Stepwise mutation of a nanobody against a Treponema pyridoxamine 5'-phosphate oxidase family protein

The target was a pyridoxamine 5'-phosphate oxidase family protein from Treponema.

Target sequence: MAWTQEKALTYAEEAQSAILVTVTEGGLPEVRHVGGYGIVTSEKGAIFYLNTGKDSAKVAQIARNPSVSLIFQHGHQDGLKNVTLYGKARLAAEEERPEAEAAIHKRRPQAVFDDTKVIVKVQVEKIKVLDFSEEVKVQEIKL

Starting nanobody, numbered sequentially along the chain: EVQLVESGGGLVQAGGSLRLSCVASGITLGTNQLAWYRQPPGNERDWVATIFDKLTYYADSVKGRFTVSRDNAKNTLYLQMNSLEPEDTATYYCWDGKNEIWGQGTLVTVSS

Predicted starting complex, target first:
Amino acid sequence: MAWTQEKALTYAEEAQSAILVTVTEGGLPEVRHVGGYGIVTSEKGAIFYLNTGKDSAKVAQIARNPSVSLIFQHGHQDGLKNVTLYGKARLAAEEERPEAEAAIHKRRPQAVFDDTKVIVKVQVEKIKVLDFSEEVKVQEIKL
Amino acid sequence: EVQLVESGGGLVQAGGSLRLSCVASGITLGTNQLAWYRQPPGNERDWVATIFDKLTYYADSVKGRFTVSRDNAKNTLYLQMNSLEPEDTATYYCWDGKNEIWGQGTLVTVSS
């Protein structure tokens, strides 16, 4: 059965881990694991929020180039499945923090939002689903 | 009517200084992520500097020479440009990331 947008975003929210890809100043992709995130869904699309260190390389890279992608997997128990989100990143504004903190706390109740941290907001523009258990193994959903 | 308006551009000798201003109307800049970009003649628009609340980030090419700042009372974003080089010649644009709007640009020309 084909994946819906809702199924894909639920998969990402429930994933064991996520990998964030940013673009360096030289144009090369840089990758790292991220765990302190939450996802908000609405009729107008999907938002990925990440709590991360304000002095980190990823924040500086996003300040320069907002293009990002995120891949989610449920470890070895799913085998041949993953979800990739594509979008544009920026730092969440002050009025966006309550929504972001609630979404992050849903997944990580022990998350700390102190003055060493910032929240990255990703407006999701595209979802790619890979599921080798389906007849159509690759799906793309444009938001 | 939401807009960002840059000013302060002009002709300056190498080694000189300029201060650019970007005044917002119809929106409040607040703690939004705000940035300066520049477009050199015949080239693509390049990122220069970003300010978010009290945090600042700079392109390597301008680090130590340029300072981005914000005056919330005047609803204005600034770029102080020191030790200007001919390679800094460009049209400079301000950008508000939260509202996704651009200014129309101000031309800076640095001569030898």

All structures and effects on binding were computed rather than measured, and may be in error.

Step 1 made the mutation G97A in the nanobody's CDR3, and the variant was predicted to bind more tightly. Gly97 had formed a backbone hydrogen bond to target Arg90, whereas Ala97 packed against that residue. The added methyl group probably gave the long arginine side chain a small surface to rest on. This variant became the parent for the next step.

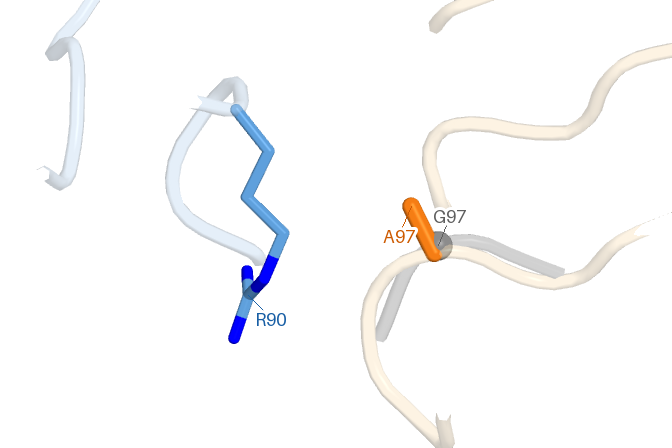
G97A beside target Arg90, with the old side chain in gray, the new one in orange and target residues in blue. Each close-up shows one of several predicted models, with close polar atoms joined by dashes; the description keeps to bonds found in a majority of the models.

In step 2, Q33E in CDR1 was computed to be unfavorable. Like the glutamine, Glu33 lay against target Arg90 and hydrogen-bonded to the backbone of target Leu91, but its charge brought no salt bridge. Elsewhere, binder Trp47 and Thr50 lost their hydrogen bonds to the backbone of target Ala63, and binder Asp60 lost contact with target Glu25, suggesting that the nanobody had shifted. The parent was kept.

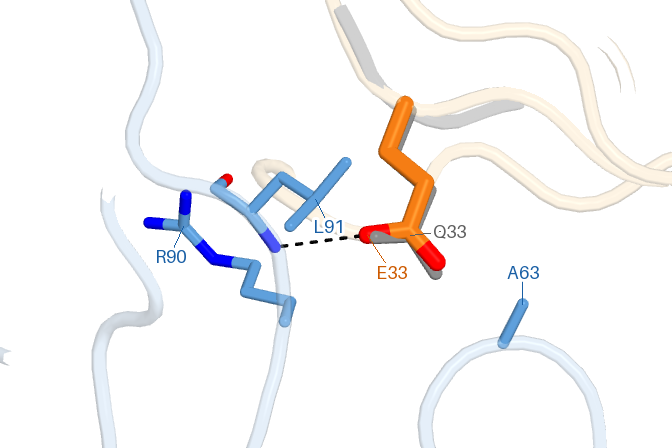
Q33E with target Ala63, Arg90 and Leu91.

Step 3 tested N32A/Y57H, for which predicted binding was much weaker. In the parent, Asn32 of CDR1 only grazed target Ala93, while Tyr57 of CDR2 covered Val59, Ala60 and Ala63 on a target helix. The variant could not be placed reliably on the target and was discarded. A smaller, more polar histidine may have suited this nonpolar patch poorly, although the two mutations were not tested separately.

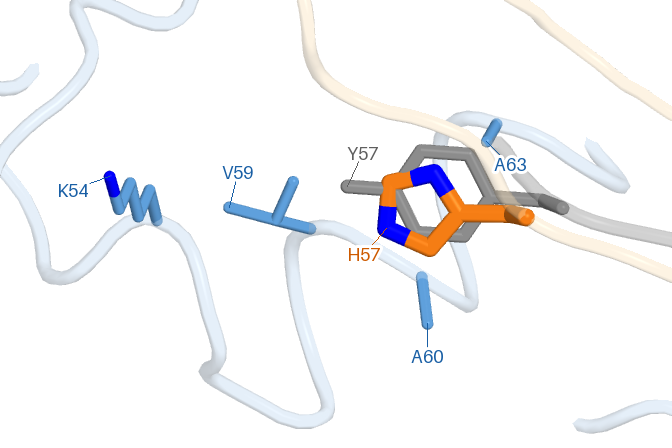
Y57H with target Lys54, Val59, Ala60 and Ala63.

The predicted effect of Y57N/A97G, in step 4, was strongly negative. No dependable binding mode emerged, and the parent was retained. Because A97G restored the original glycine, this variant differed from the starting nanobody only by Asn57. The loss of a defined pose therefore pointed to the short, polar asparagine, which probably could not replace tyrosine over target Val59, Ala60 and Ala63.

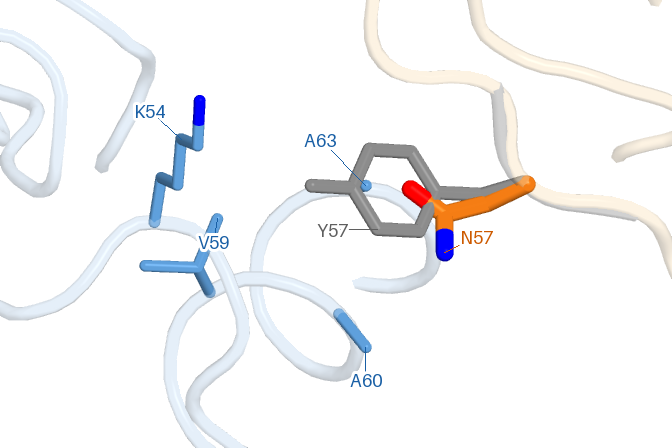
Y57N, laid onto the parent's pose, with target Lys54, Val59, Ala60 and Ala63.

Step 5 introduced D53K/Y57L in CDR2, and the variant was superior by the score. Binder Asp53 had made no consistent contact, but Lys53 lay against target Glu94 and formed a salt bridge with it, despite the nearby positive charge of target Arg97. Binder Leu57 still covered target Val59 and Ala60, though not Ala63. Binder Gln33 stopped packing against target Arg90, and the hydrogen bonds from binder Trp47 and Thr50 to target Ala63 were lost. The new charge pair, the aliphatic fit to the helix, or both may have outweighed these losses. Both mutations were carried forward.

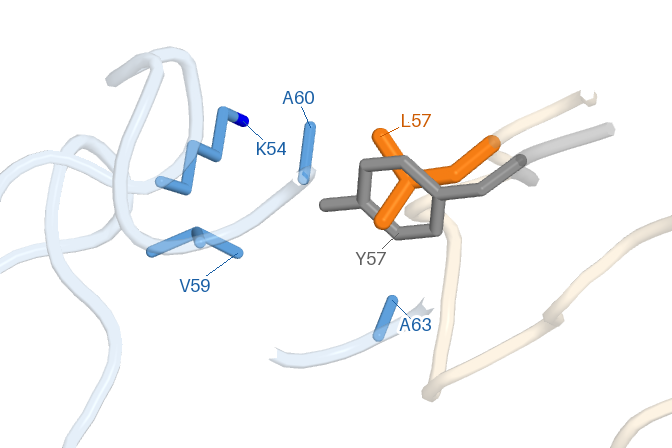
Y57L with target Lys54, Val59, Ala60 and Ala63.

With L57M/A97P in step 6, predicted binding was stronger. Binder Met57 reached target Ala63 as well as Val59 and Ala60, plausibly because its flexible, unbranched chain extends farther than leucine's. Binder Pro97 packed against target Arg90 as alanine had, and its ring may also have stiffened CDR3. The gain could not be assigned to either mutation alone. The double mutant became the parent.

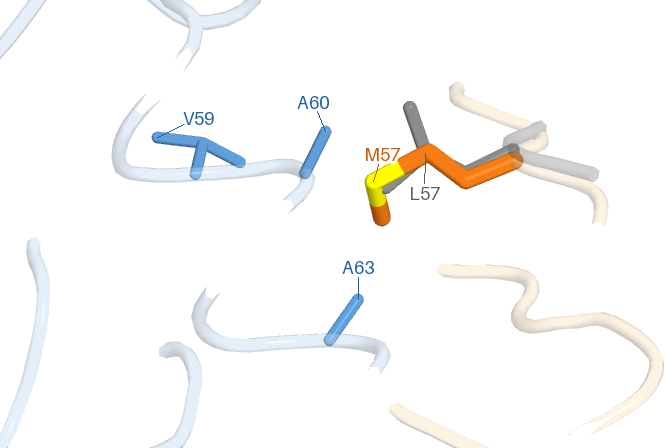
L57M with target Val59, Ala60 and Ala63.

Step 7, T31F/K53G, gave a variant predicted to bind more weakly. Binder Thr31 had only brushed target Glu94, and the larger Phe31 found no lasting partner. Glycine at binder position 53 removed the salt bridge to Glu94, a likely source of the decline, although an exposed phenylalanine could also have contributed. New packing between binder Asn32 and target Ala93 did not compensate, and neither mutation was kept.

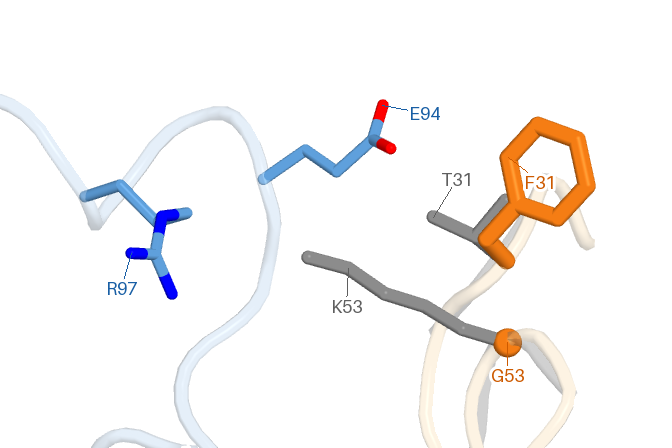
T31F/K53G with target Glu94 and Arg97.

In step 8, F52I/L55M in CDR2 was computed to be highly unfavorable. The parent's Phe52 sat on a hydrophobic patch formed by target Leu91 and Val118, both in strands, and Ala92 in the adjoining loop. Binder Leu55 rested against target Lys54. The variant had no trustworthy pose and was dropped. Branched isoleucine may have been unable to span the patch as the flat ring did, but an effect of Met55 could not be excluded.

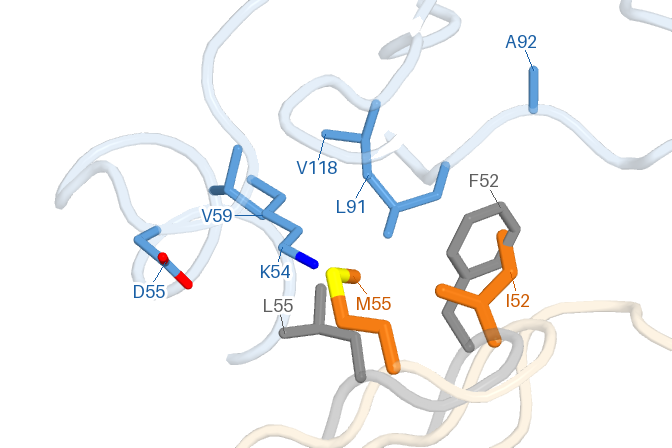
F52I/L55M with target Lys54, Asp55, Val59, Leu91, Ala92 and Val118.

Step 9 made P97K, and its predicted effect was strongly negative. The compact proline had lain against target Arg90, whereas the lysine variant yielded no reliable complex. A long, positively charged side chain might have both crowded and repelled the arginine, and any loop rigidity supplied by proline would have been lost. The parent kept Pro97.

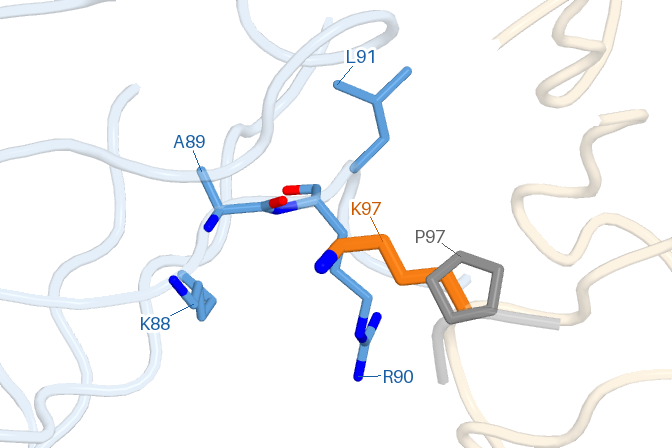
P97K, laid onto the parent's pose, with target Lys88, Ala89, Arg90 and Leu91.

The F52G/L55F variant of step 10 was far inferior by the score. Its position on the target was uncertain, so new contacts could not be assigned. Glycine removed the whole side chain that had covered target Leu91, Ala92 and Val118, and a ring at binder position 55, where leucine had met target Lys54, was apparently no substitute. The parent was unchanged.

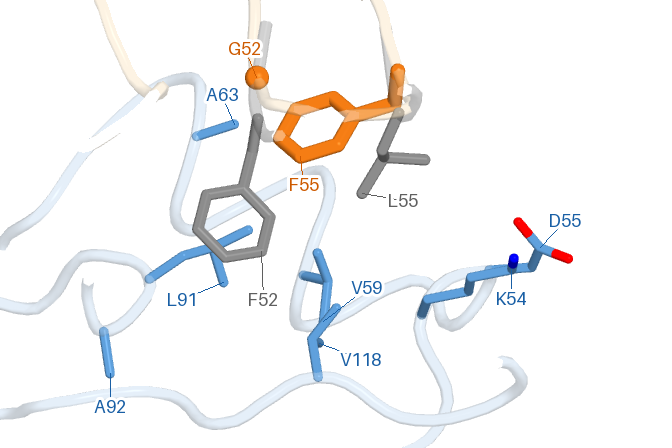
F52G/L55F with target Lys54, Asp55, Val59, Ala63, Leu91, Ala92 and Val118.

In step 11, N32D left predicted binding about the same. Binder Asn32 had made only glancing contact with target Ala93, Glu94 and Glu95. Asp32 packed against Ala93, while binder Lys98 in CDR3 lost its own contact with that alanine. One small contact seemed to have been traded for another, and the mutation was not adopted.

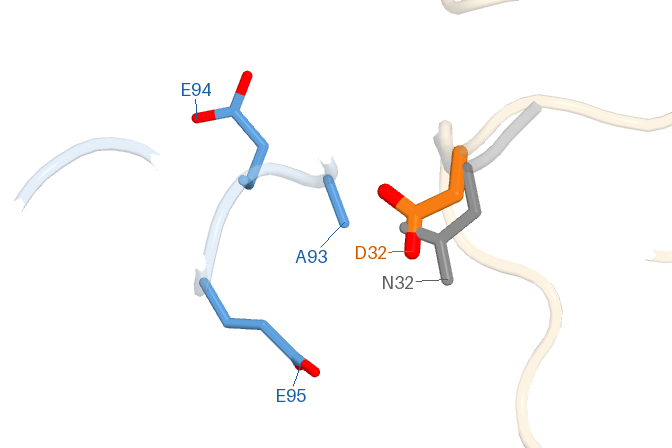
N32D with target Ala93, Glu94 and Glu95.

Step 12 tested P97Q, and the variant was predicted to bind much more weakly. With the proline that packed against target Arg90 replaced, no convincing binding mode was found. Because glutamine is neutral, charge repulsion could not explain both this result and that of P97K. The position more likely required a compact residue, consistent with the defined interfaces obtained with glycine, alanine and proline. The mutation was rejected.

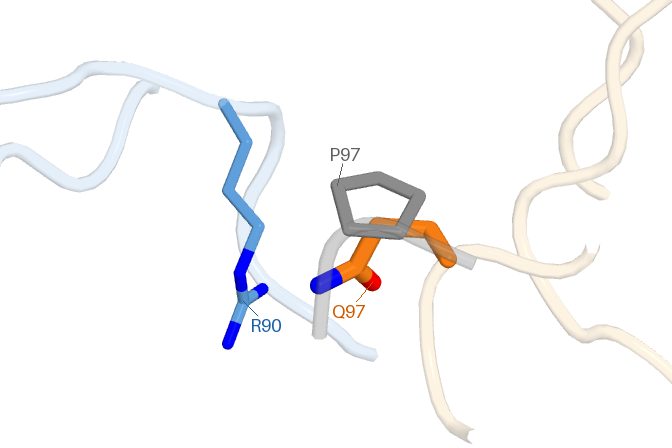
P97Q with target Arg90.

For F52L, in step 13, predicted binding was far weaker. Binder Leu52 kept contact with target Leu91 but no longer reached Ala92 or Val118. A salt bridge appeared between binder Asp46 and target Arg64 without making up the loss. This single mutation isolated position 52 and suggested that hydrophobicity was insufficient without the breadth of an aromatic ring, in line with the earlier variants carrying isoleucine or glycine. Phe52 was retained.

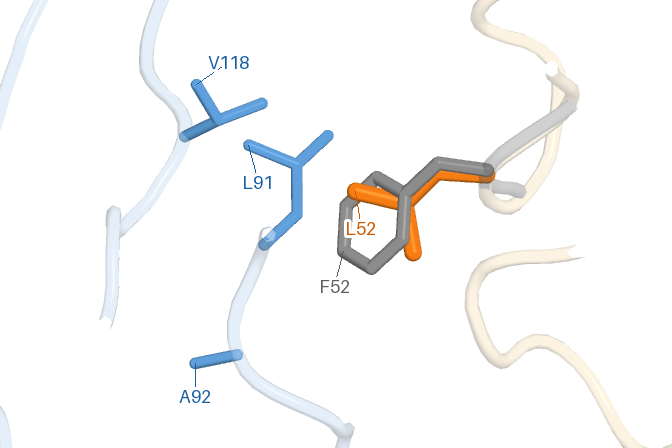
F52L with target Leu91, Ala92 and Val118.

Step 14 combined N32K/M57V and was computed to be strongly unfavorable. Binder Lys32 made no stable contact, even though the asparagine it replaced had been near target Glu94 and Glu95. Binder Val57 touched only target Ala60, giving up Val59 and Ala63. Valine was probably too short to lie along the helix, though the lysine may have shared responsibility. Neither mutation was carried forward.

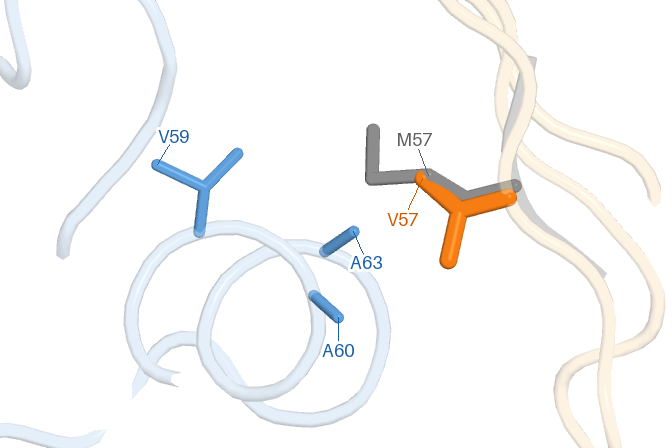
M57V with target Val59, Ala60 and Ala63.

In step 15, F52Y was roughly equal to the parent by the score. Binder Tyr52 preserved the packing against target Leu91 and Val118, and hydrogen-bonded to the backbone of target Ala92 instead of packing against that residue. The ring thus appeared to be the important feature, with the hydroxyl tolerated but adding no net benefit. The parent was kept.

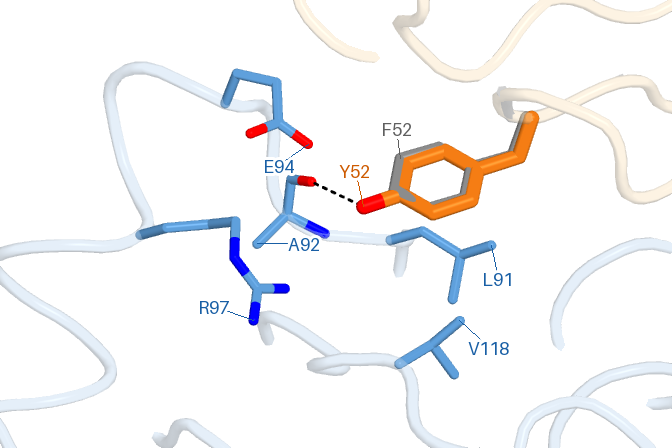
F52Y with target Leu91, Ala92, Glu94, Arg97 and Val118.

The best design overall was that of step 6, which carried D53K/Y57M/G97P relative to the starting nanobody. It was predicted to bind much more tightly than the start, and its interface was modelled with confidence.

Final nanobody: EVQLVESGGGLVQAGGSLRLSCVASGITLGTNQLAWYRQPPGNERDWVATIFKKLTMYADSVKGRFTVSRDNAKNTLYLQMNSLEPEDTATYYCWDPKNEIWGQGTLVTVSS

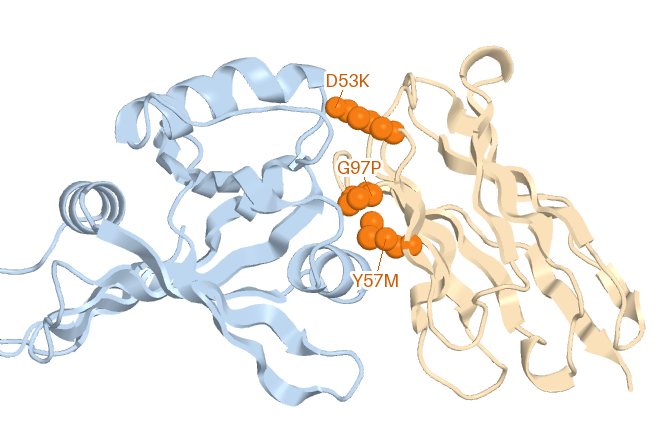
The final complex, with the target in pale blue, the nanobody in pale orange and the side chains that differ from the start as orange spheres.

The predictions favored a binder that covered two nonpolar patches on this target. An aromatic ring at binder position 52, phenylalanine or tyrosine, suited target Leu91, Ala92 and Val118. A hydrophobic side chain with enough reach at binder position 57, methionine in the best design, suited target Val59, Ala60 and Ala63. The predictions also favored a compact alanine or proline at binder position 97 against target Arg90, and the best design paired binder Lys53 and Lys98 with target Glu94 and Glu95, respectively. Among the supporting binder residues, Gln33 hydrogen-bonded to the backbone of target Leu91, Trp47 and Thr50 met the target helix around Ala63, and Leu55 lay against target Lys54.

The predictions disfavored nonaromatic residues at binder position 52, long side chains at 97 and glutamate at 33. Short or polar replacements at binder position 57 and removal of Lys53 also appeared best avoided, although that evidence came from paired mutations.